# Shaping a nanobody against an ABC transporter domain

Our target, an ABC transporter domain-containing protein: MTPPELRVENVTLRFGGIRALDDVSFTVGSGSLHALIGPNGAGKSSCFNVISGLYRANTGSVRLGDTVLSGLPPHRLARLGVGRSFQNAALSPGSTVLDNVMLGRHALTKGGFLACGLRLPWTVRAERRHSARVREICDFLGIGGLVDLPVGALPYGAVKRVDLARALAVEPVLLLLDEPAAGMNATETAELAGTIRDVRDELGISILLVEHDMGLVMGIADRVTVLDFGKRIADGTPAEVQSDPDVIRAYLGTEATA

Our starting binder, a nanobody: QLQLVESGGGLVQAGGSLRLSCTASGRPGIMGWFRQGPGKEREFVASITFSGRTTYYADSVKGRFTISRDNAKNTLYLQMNSLKSEDTAVYYCAKVRGSFGADEAPPEEEYDVWGKGTRVTVSS

Co-folded model of the target and the binder:
């Protein structure tokens, strides 16, 4: 019943002579909403991509419970119950919301496009079950009334919720979110933050949330890890991190150069 | 943490009607009603998906009870009509963790958050 912990252990990642991550360790506790934050260039995206299987760490490991995730390709992670949003998700704007979200479920099955293309009886029954489940997910995310609309017709905030729905269509034990509120105003951000918390609370799943903005994180995260220049500089509750002098200096330094 | 609070129980004459409410402190997915009569084990009454599109009922209440929900108020309802003395019980609101939809009524073991119950007494 409880989701496994995600353990990032001594992860180092280099691109040529540049060390994007330098001995990074942290744990996303079972059922925890965990935020990974830091200034731009701190290594957040690199860390997220290592966890999600897009980058291969030079050293260290990533574990989900007893399972080593490091070295596995992204499609294998989906089968292990890792749901992922994409900062630049390639939604098909001419396809409906339902079709786009259903793509997340098809990514779980080997040979899914062949079986669906043949319209076999058990794929039709499975597709109906999947569609019903996806509609419930969309209703929970406040986009149920939009499921039959083309994604290209949606306002920006709704598109971000479609991407979240697609990540949830995996029915994950671990949900990885990359700047899900990017480009939103304060009201939209608060609503999405509440929705993400409701997802964690209802599903009892673990969430790793990558964000730049401390404001969203302070409202919903249980724990926060802060990166700066590829290194972990803090790990604690939102209140502890917000008052941490090293964290304050890291964000002030970025502000000064901007 | 999610909390469920039932209300609307009371004394009603056989053949009468009563509406139970359950207010959630959060945003629950699949919800249901259970009841425990005097000297009996707790039994399933009805369940409903988040959207309200799919409902399930125990055979003993089909046609008499209607489960519904208002997600804007995070409130679950049970409309009980044509009440019988055997409907006398403590009625519990409950929710299922980790599922947005079900192909069949979730078994009692899948419900992980429970209300304290509201008593319904049907007099003959």
């Amino acid at each position: 019943m409880t989701p496994p912990e995600l353990r990032v252990e001594n992860v180092t990642l280099r691109f040529g002579g540049i060390r994007a991550l330098d001995d990074v360790s942290f744990t996303v506790g079972s059922g925890s909403l965990h935020a990974l934050i830091g200034p731009n260039g701190a290594g957040k995206s690199s860390c997220f991509n290592v966890i999600s299987g897009l980058y291969r760490a030079n050293t260290g490991s990533v574990r989900l419970g007893d399972t080593v995730l490091s070295g596995l390709p992204p499609h294998r992670l989906a089968r292990l119950g890792v749901g992922r949003s994409f900062q630049n998700a390639a939604l098909s704007p001419g396809s409906t919301v339902l079709d786009n979200v259903m793509l997340g479920r098809h990514a779980l099955t080997k040979g899914g496009f062949l079986a669906c293309g043949l319209r076999l009886p058990w794929t039709v029954r499975a597709e109906r079950r999947h569609s019903a489940r996806v509609r419930e997910i969309c209703d929970f995310l406040g986009i149920g009334g939009l499921v039959d609309l083309p994604v290209g017709a949606l306002p920006y905030g709704a598109v971000k919720r479609v991407d979240l729905a697609r990540a949830l269509a995996v029915e994950p034990v671990l949900l990885l979110l990359d700047e899900p509120a990017a480009g939103m105003n304060a009201t939209e951000t608060a609503e999405l933050a509440g929705t993400i918390r409701d997802v964690r609370d209802e599903l009892g799943i673990s969430i790793l949330l990558v964000e730049h903005d401390m404001g969203l994180v302070m409202g919903i995260a249980d724990r926060v890890t802060v990166l700066d220049f590829g290194k972990r500089i803090a790990d604690g509750t939102p209140a502890e991190v917000q008052s941490d002098p090293d964290v304050i200096r890291a964000y002030l330094g970025t502000e000064a150069t901007a | 943490q999610l909390q469920l609070v039932e209300s609307g129980g009371g004394l009603v004459q056989a053949g009468g009607s009563l509406r139970l409410s359950c207010t959630a402190s959060g945003r629950p997915g699949i919800m249901g009603w259970f009841r425990q009569g005097p000297g009996k084990e707790r039994e399933f009454v009805a369940s409903i998906t988040f959207s309200g599109r799919t409902t399930y009922y125990a055979d003993s209440v089909k046609g008499r009870f209607t489960i519904s929900r208002d997600n804007a108020k995070n409130t679950l309802y049970l409309q009980m009509n044509s009440l019988k003395s055997e409907d006398t019980a403590v009625y519990y609101c409950a929710k299922v963790r980790g599922s947005f939809g079900a192909d069949e009524a979730p078994p009692e073991e899948e419900y992980d958050v429970w209300g304290k119950g509201t008593r319904v007494t049907v007099s003959s």

The site is mostly helical. One stretch of the target presents Arg133, Glu136, Ile137, Asp139 and Phe140, and another presents Asp198, Glu202 and Leu203. Numbering is sequential along each chain and follows no antibody scheme.

Every structure, gain and loss we discuss is a computational estimate, not a measurement. Each step makes a few swaps in the best binder so far, which we call the parent.

## Around target Phe140

We begin with leucine in place of both Gly29 and Met31, and serine in place of Thr49. Gly29's backbone hydrogen-bonds to target Glu202, Thr49 bonds to target Glu136, and Met31 has no lasting contact.

Predicted binding goes up sharply, and this becomes the parent. Leu29 lies against target Phe140, Glu202 and Leu203, Ser49 keeps the hydrogen bond, and Leu31 stays out of the interface. Covering hydrophobic surface probably helps, though we cannot separate the swaps.

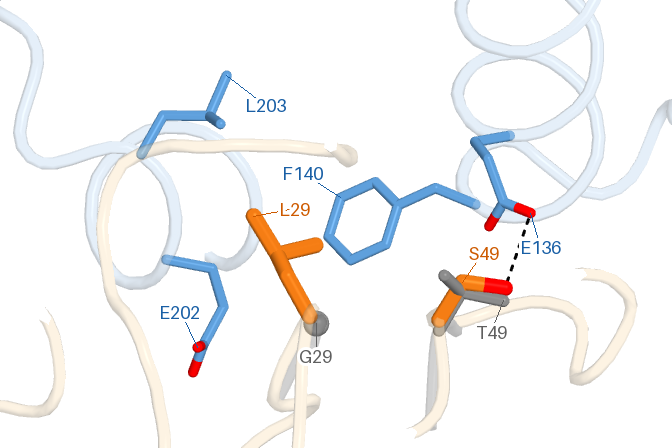
Leucine for Gly29 and serine for Thr49 near target Glu136, Phe140, Glu202 and Leu203, with old side chains gray, new ones orange and target residues blue. In every panel, a dashed line is a polar contact in that particular model; the text goes by what most predictions agree on, which may be fewer bonds.

Next comes tryptophan in place of Phe100, with glutamine in place of Ala102. Phe100 touches target Glu136, Ile137, Phe140 and Leu203, while Ala102 grazes target Arg133.

Carrying these swaps, the binder is predicted to bind better than the parent, so both stay. Trp100 keeps those neighbours and also reaches target Arg133 and Glu171, whereas Gln102 still only grazes. The larger ring plausibly covers this patch more fully.

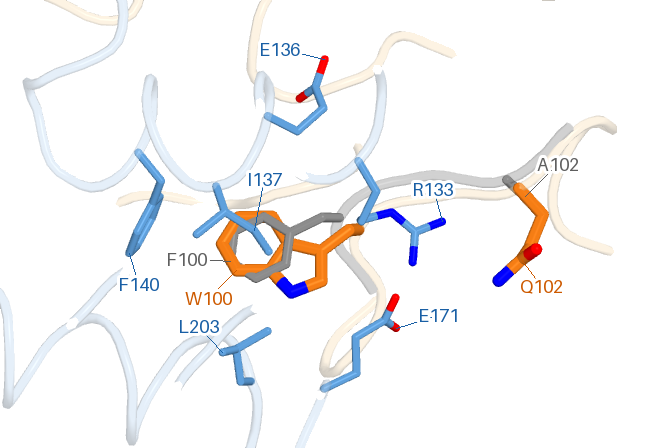
Tryptophan for Phe100 and glutamine for Ala102 near target Arg133, Ile137, Phe140 and Glu171.

Now take alanine in place of Arg27, asparagine in place of Arg53 and glutamine in place of Arg97. Arg27 bonds to target Phe140's backbone and forms a salt bridge with target Asp198. Arg53 pairs with target Asp139, and Arg97 only skims the surface.

The predicted effect is a far looser hold, and the parent stays. The variant cannot be placed reliably, so we can only suspect that the acidic site misses those positive charges.

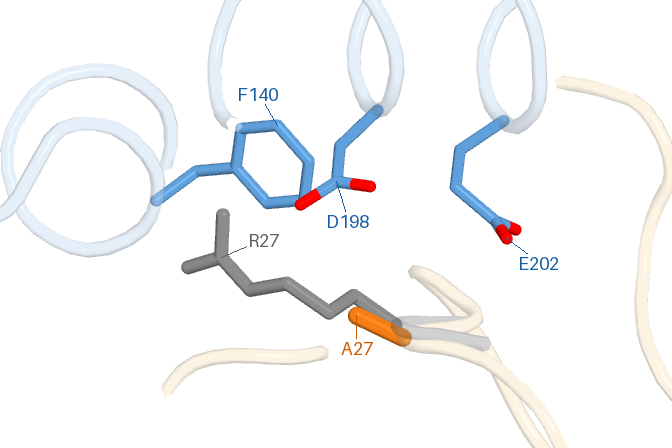
Alanine for Arg27, overlaid on the parent's pose, near target Phe140, Asp198 and Glu202.

Consider threonine in place of Pro28, glycine in place of Leu29 and phenylalanine in place of Trp100. Pro28 brushes target Glu202, and the other two touch target Phe140 and Leu203.

If the binder takes these on, its engagement is expected to be badly impaired, so we leave them. Gly29 offers only a backbone bond, and Phe100 no longer reaches target Arg133 or Glu171. This supports a role for bulk at these positions.

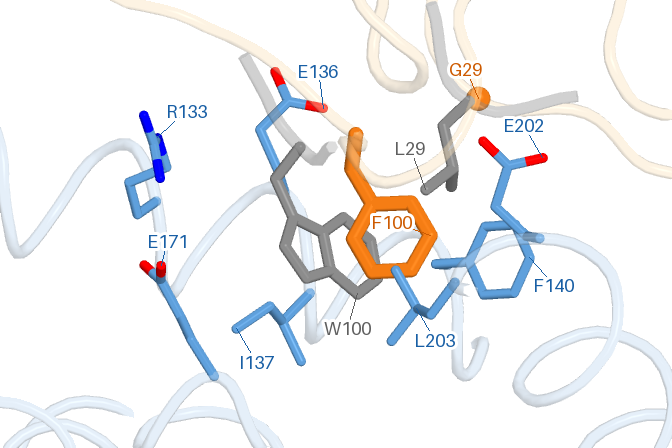
Phenylalanine for Trp100 and glycine for Leu29 near target Arg133, Phe140, Glu202 and Leu203.

This step puts leucine in place of Arg27, methionine in place of Phe50 and arginine in place of Ser51. Arg27 pairs with target Asp198, Phe50 rests against target Asp139 and Phe140, and Ser51 bonds to target Glu136 through both backbone and side chain.

Against the parent, the variant loses heavily on predicted affinity and is dropped. No dependable arrangement emerges, leaving no contacts to explain the loss.

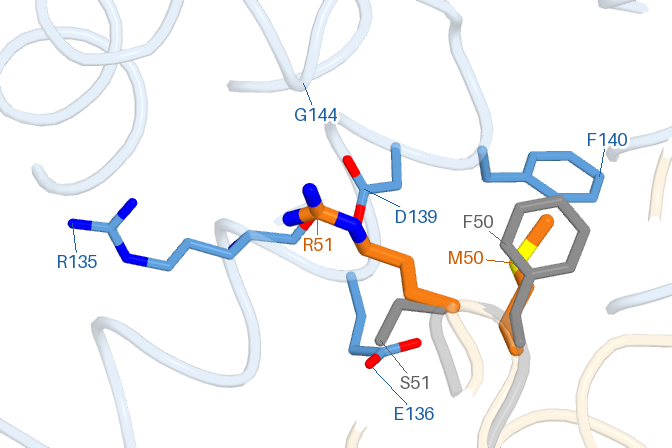
Arginine for Ser51 and methionine for Phe50, overlaid on the parent's pose, near target Glu136, Asp139 and Phe140.

## Beside target Glu202

We turn to leucine in place of Pro28 and valine in place of Leu29. Pro28 hardly meets target Glu202, while Leu29 spans target Phe140, Glu202 and Leu203.

Computed binding goes down steeply, and we keep the parent. Where this variant sits is uncertain. Valine, shorter and branched nearer the backbone, may lack leucine's reach.

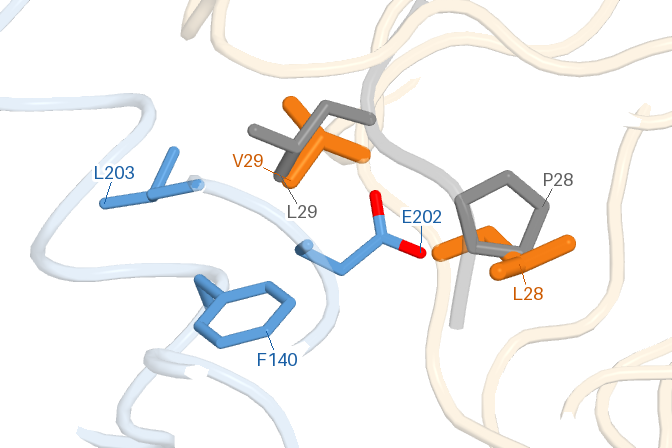
Valine for Leu29 and leucine for Pro28 near target Phe140, Glu202 and Leu203.

What about asparagine in place of Leu29, and tyrosine in place of both Phe50 and Arg53? Leu29 and Phe50 both touch target Phe140, and Arg53 pairs with target Asp139.

With these swaps, the binder is predicted to bind far worse than the parent, which stays. Tyr50 preserves the old contacts, but Asn29 makes only a backbone bond and Tyr53 cannot form the salt bridge. Lost hydrophobic cover and lost charge may both matter.

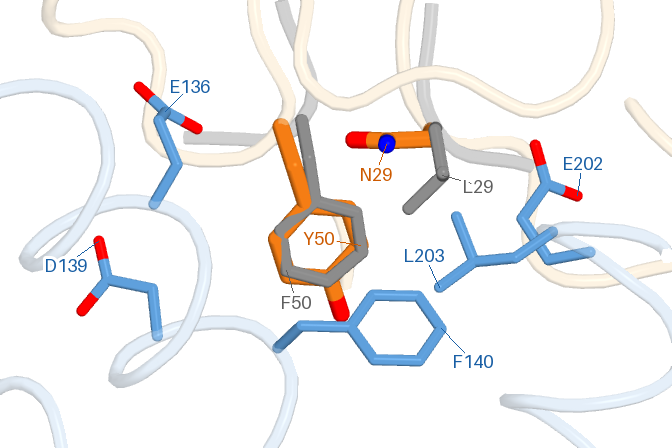
Tyrosine for Phe50 and asparagine for Leu29 near target Asp139, Phe140, Glu202 and Leu203.

Now we have leucine in place of Pro28, arginine in place of Lys95 and alanine in place of Val96. Pro28 skims target Glu202, Lys95 forms a salt bridge with it, and Val96 has no stable contact.

The modelled effect is a tighter hold, giving us a new parent. Leu28 and Arg95 press against target Glu202, the salt bridge survives, and Ala96 comes within grazing distance. Elsewhere, binder Gln102 gains hydrogen bonds to target Ala132 and Arg133. A snugger fit around the glutamate may contribute. Since Leu28 is tolerated here, Val29 looks the likelier cause of that earlier pair's loss.

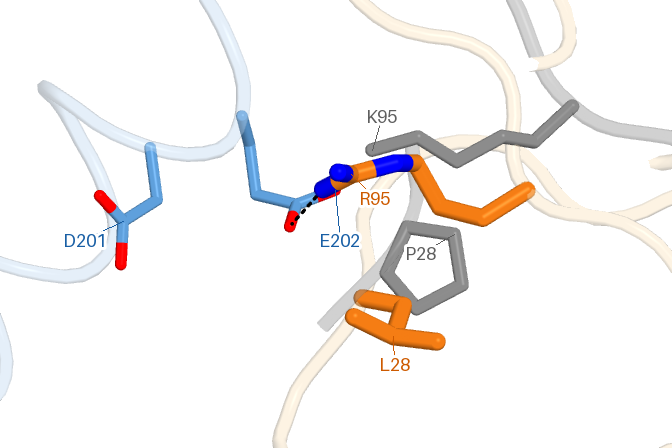
Arginine for Lys95 and leucine for Pro28 near target Asp201 and Glu202.

## Along the helix bearing target Glu136

Next is asparagine in place of Ser51, histidine in place of Arg95 and lysine in place of Ala96. Ser51 bonds to target Glu136, Arg95 pairs with target Glu202, and Ala96 brushes the latter.

Should the binder adopt these, we expect greatly impaired engagement, so the parent stands. Asn51 bonds to target Asp139 instead, while binder Ser49 loses its hydrogen bond and Arg53 its bridge to that aspartate. His95 offers only a hydrogen bond, and Lys96 finds no partner. Both polar networks seem disturbed.

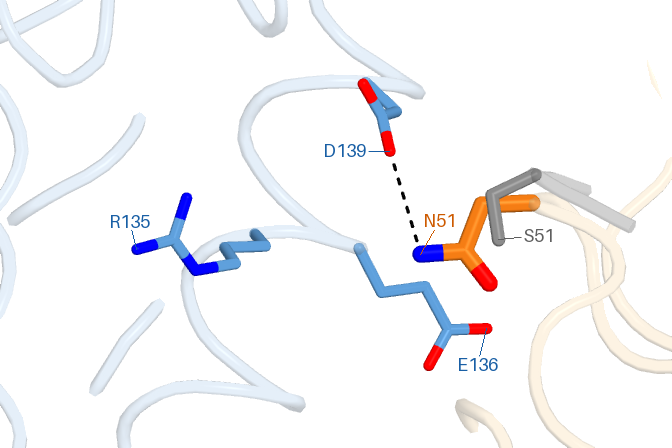
Asparagine for Ser51 near target Arg135, Glu136 and Asp139.

Take lysine in place of Ser51 and tryptophan in place of Gln102. The serine bonds to target Glu136, the glutamine to target Ala132 and Arg133.

This variant loses to the parent on predicted affinity and is set aside. Lys51 merely leans on target Asp139, and Trp102 scarcely meets target Arg133. Size apparently cannot replace those hydrogen bonds.

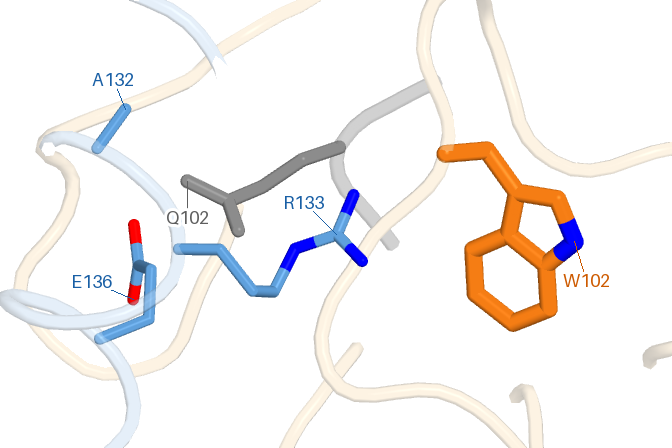
Tryptophan for Gln102 near target Ala132, Arg133 and Glu136.

Here we put asparagine in place of Arg27, and tyrosine in place of both Arg53 and Gln102. Arg27 pairs with target Asp198, Arg53 with target Glu136 and Asp139, and Gln102 bonds to target Ala132 and Arg133.

Predicted binding goes down, so nothing carries forward. Asn27 still touches target Phe140 and hydrogen-bonds to Asp198, but both tyrosines make only glancing contact. The missing salt bridges are a likely cost.

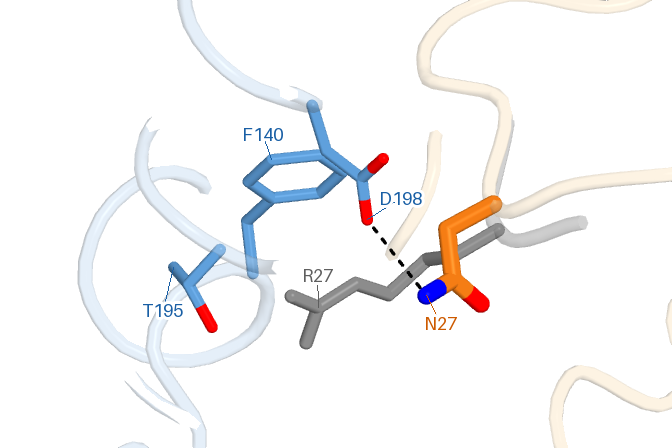
Asparagine for Arg27 near target Phe140, Thr195 and Asp198.

Now consider threonine in place of Ser51 and alanine in place of Arg53. Both original residues engage target Glu136 and Asp139.

Carrying this pair, the binder is computed to bind far worse, and the parent remains. Thr51 touches both acids without hydrogen bonding, Ala53 loses contact, and binder Ser49 loses its bond too. Threonine retains a hydroxyl, but its extra methyl may upset the geometry.

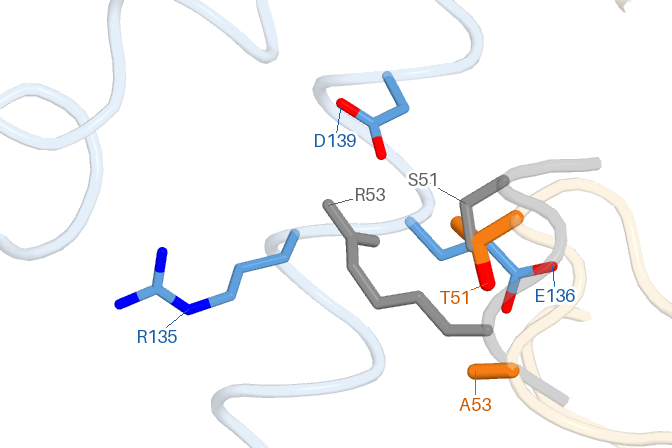
Threonine for Ser51 and alanine for Arg53 near target Arg135, Glu136 and Asp139.

## Across both stretches of the site

This step has arginine in place of Leu28 and isoleucine in place of Trp100. Leu28 touches target Glu202, and Trp100 covers the target patch running from Arg133 to Phe140 and Leu203.

The predicted hold is much looser, so we keep the parent. Arg28 gains a salt bridge to target Glu202, but Ile100 misses target Arg133 and Phe140. The added charge pair seemingly cannot offset the lost ring.

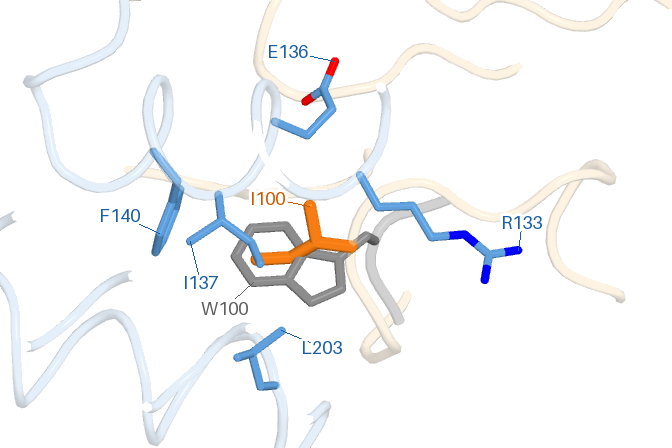
Isoleucine for Trp100 near target Arg133, Ile137, Phe140 and Leu203.

Then comes asparagine in place of Phe50, lysine in place of Arg95 and arginine in place of Ser99. Phe50 lies against target Asp139 and Phe140, Arg95 pairs with target Glu202, and Ser99 grazes target Leu203.

If the binder takes these on, engagement is predicted to suffer greatly, and we pass them over. Asn50 and Lys95 make only faint contact, and Arg99 none that lasts. Lysine formed the salt bridge in the starting binder, so its loss here may reflect a wider shift.

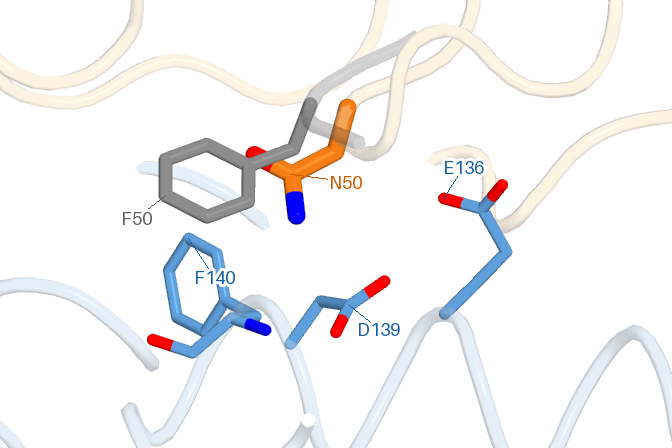
Asparagine for Phe50 near target Glu136, Asp139 and Phe140.

Consider aspartate in place of Leu28, arginine in place of Phe50 and proline in place of Trp100. Leu28 meets target Glu202, and both rings touch target Phe140.

Against the parent, the variant loses by a wide margin on computed affinity and is dropped. It has no trustworthy placement to inspect. Removing both rings and bringing an acid toward an acidic surface are plausible causes.

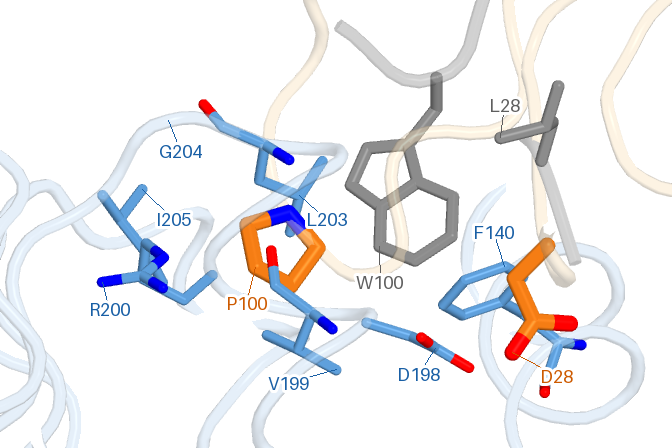
Proline for Trp100 and aspartate for Leu28, overlaid on the parent's pose, near target Phe140, Asp198 and Leu203.

## The whole interface

The best design carries Leu28, Leu29, Leu31, Ser49, Arg95, Ala96, Trp100 and Gln102, and is predicted to bind far better than the start.

Its sequence: QLQLVESGGGLVQAGGSLRLSCTASGRLLILGWFRQGPGKEREFVASISFSGRTTYYADSVKGRFTISRDNAKNTLYLQMNSLKSEDTAVYYCARARGSWGQDEAPPEEEYDVWGKGTRVTVSS

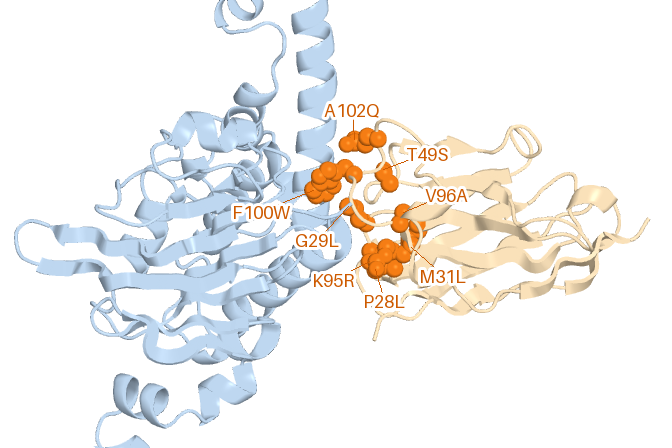
The final complex, with the target pale blue, the binder pale orange and side chains that differ from the start as orange spheres.

So what does this target want? The predictions favor a hydrophobic centre, with binder Leu29, Phe50 and Trp100 gathered around target Phe140. Around that centre, they favor positive partners for the target's acids: binder Arg27 for Asp198, Arg53 for Glu136 and Asp139, and Arg95 for Glu202, with binder Leu28 alongside. They also favor well-fitted hydrogen bonds, from binder Ser49 and Ser51 to target Glu136, and from binder Gln102 to target Ala132 and Arg133.

Because the swaps come in groups, each position's role remains an inference. Still, the predictions argue against shrinking binder residues 29 or 100, removing the ring at 50, enlarging Ser51, putting an aromatic at 102, or giving up the arginines that face the acids.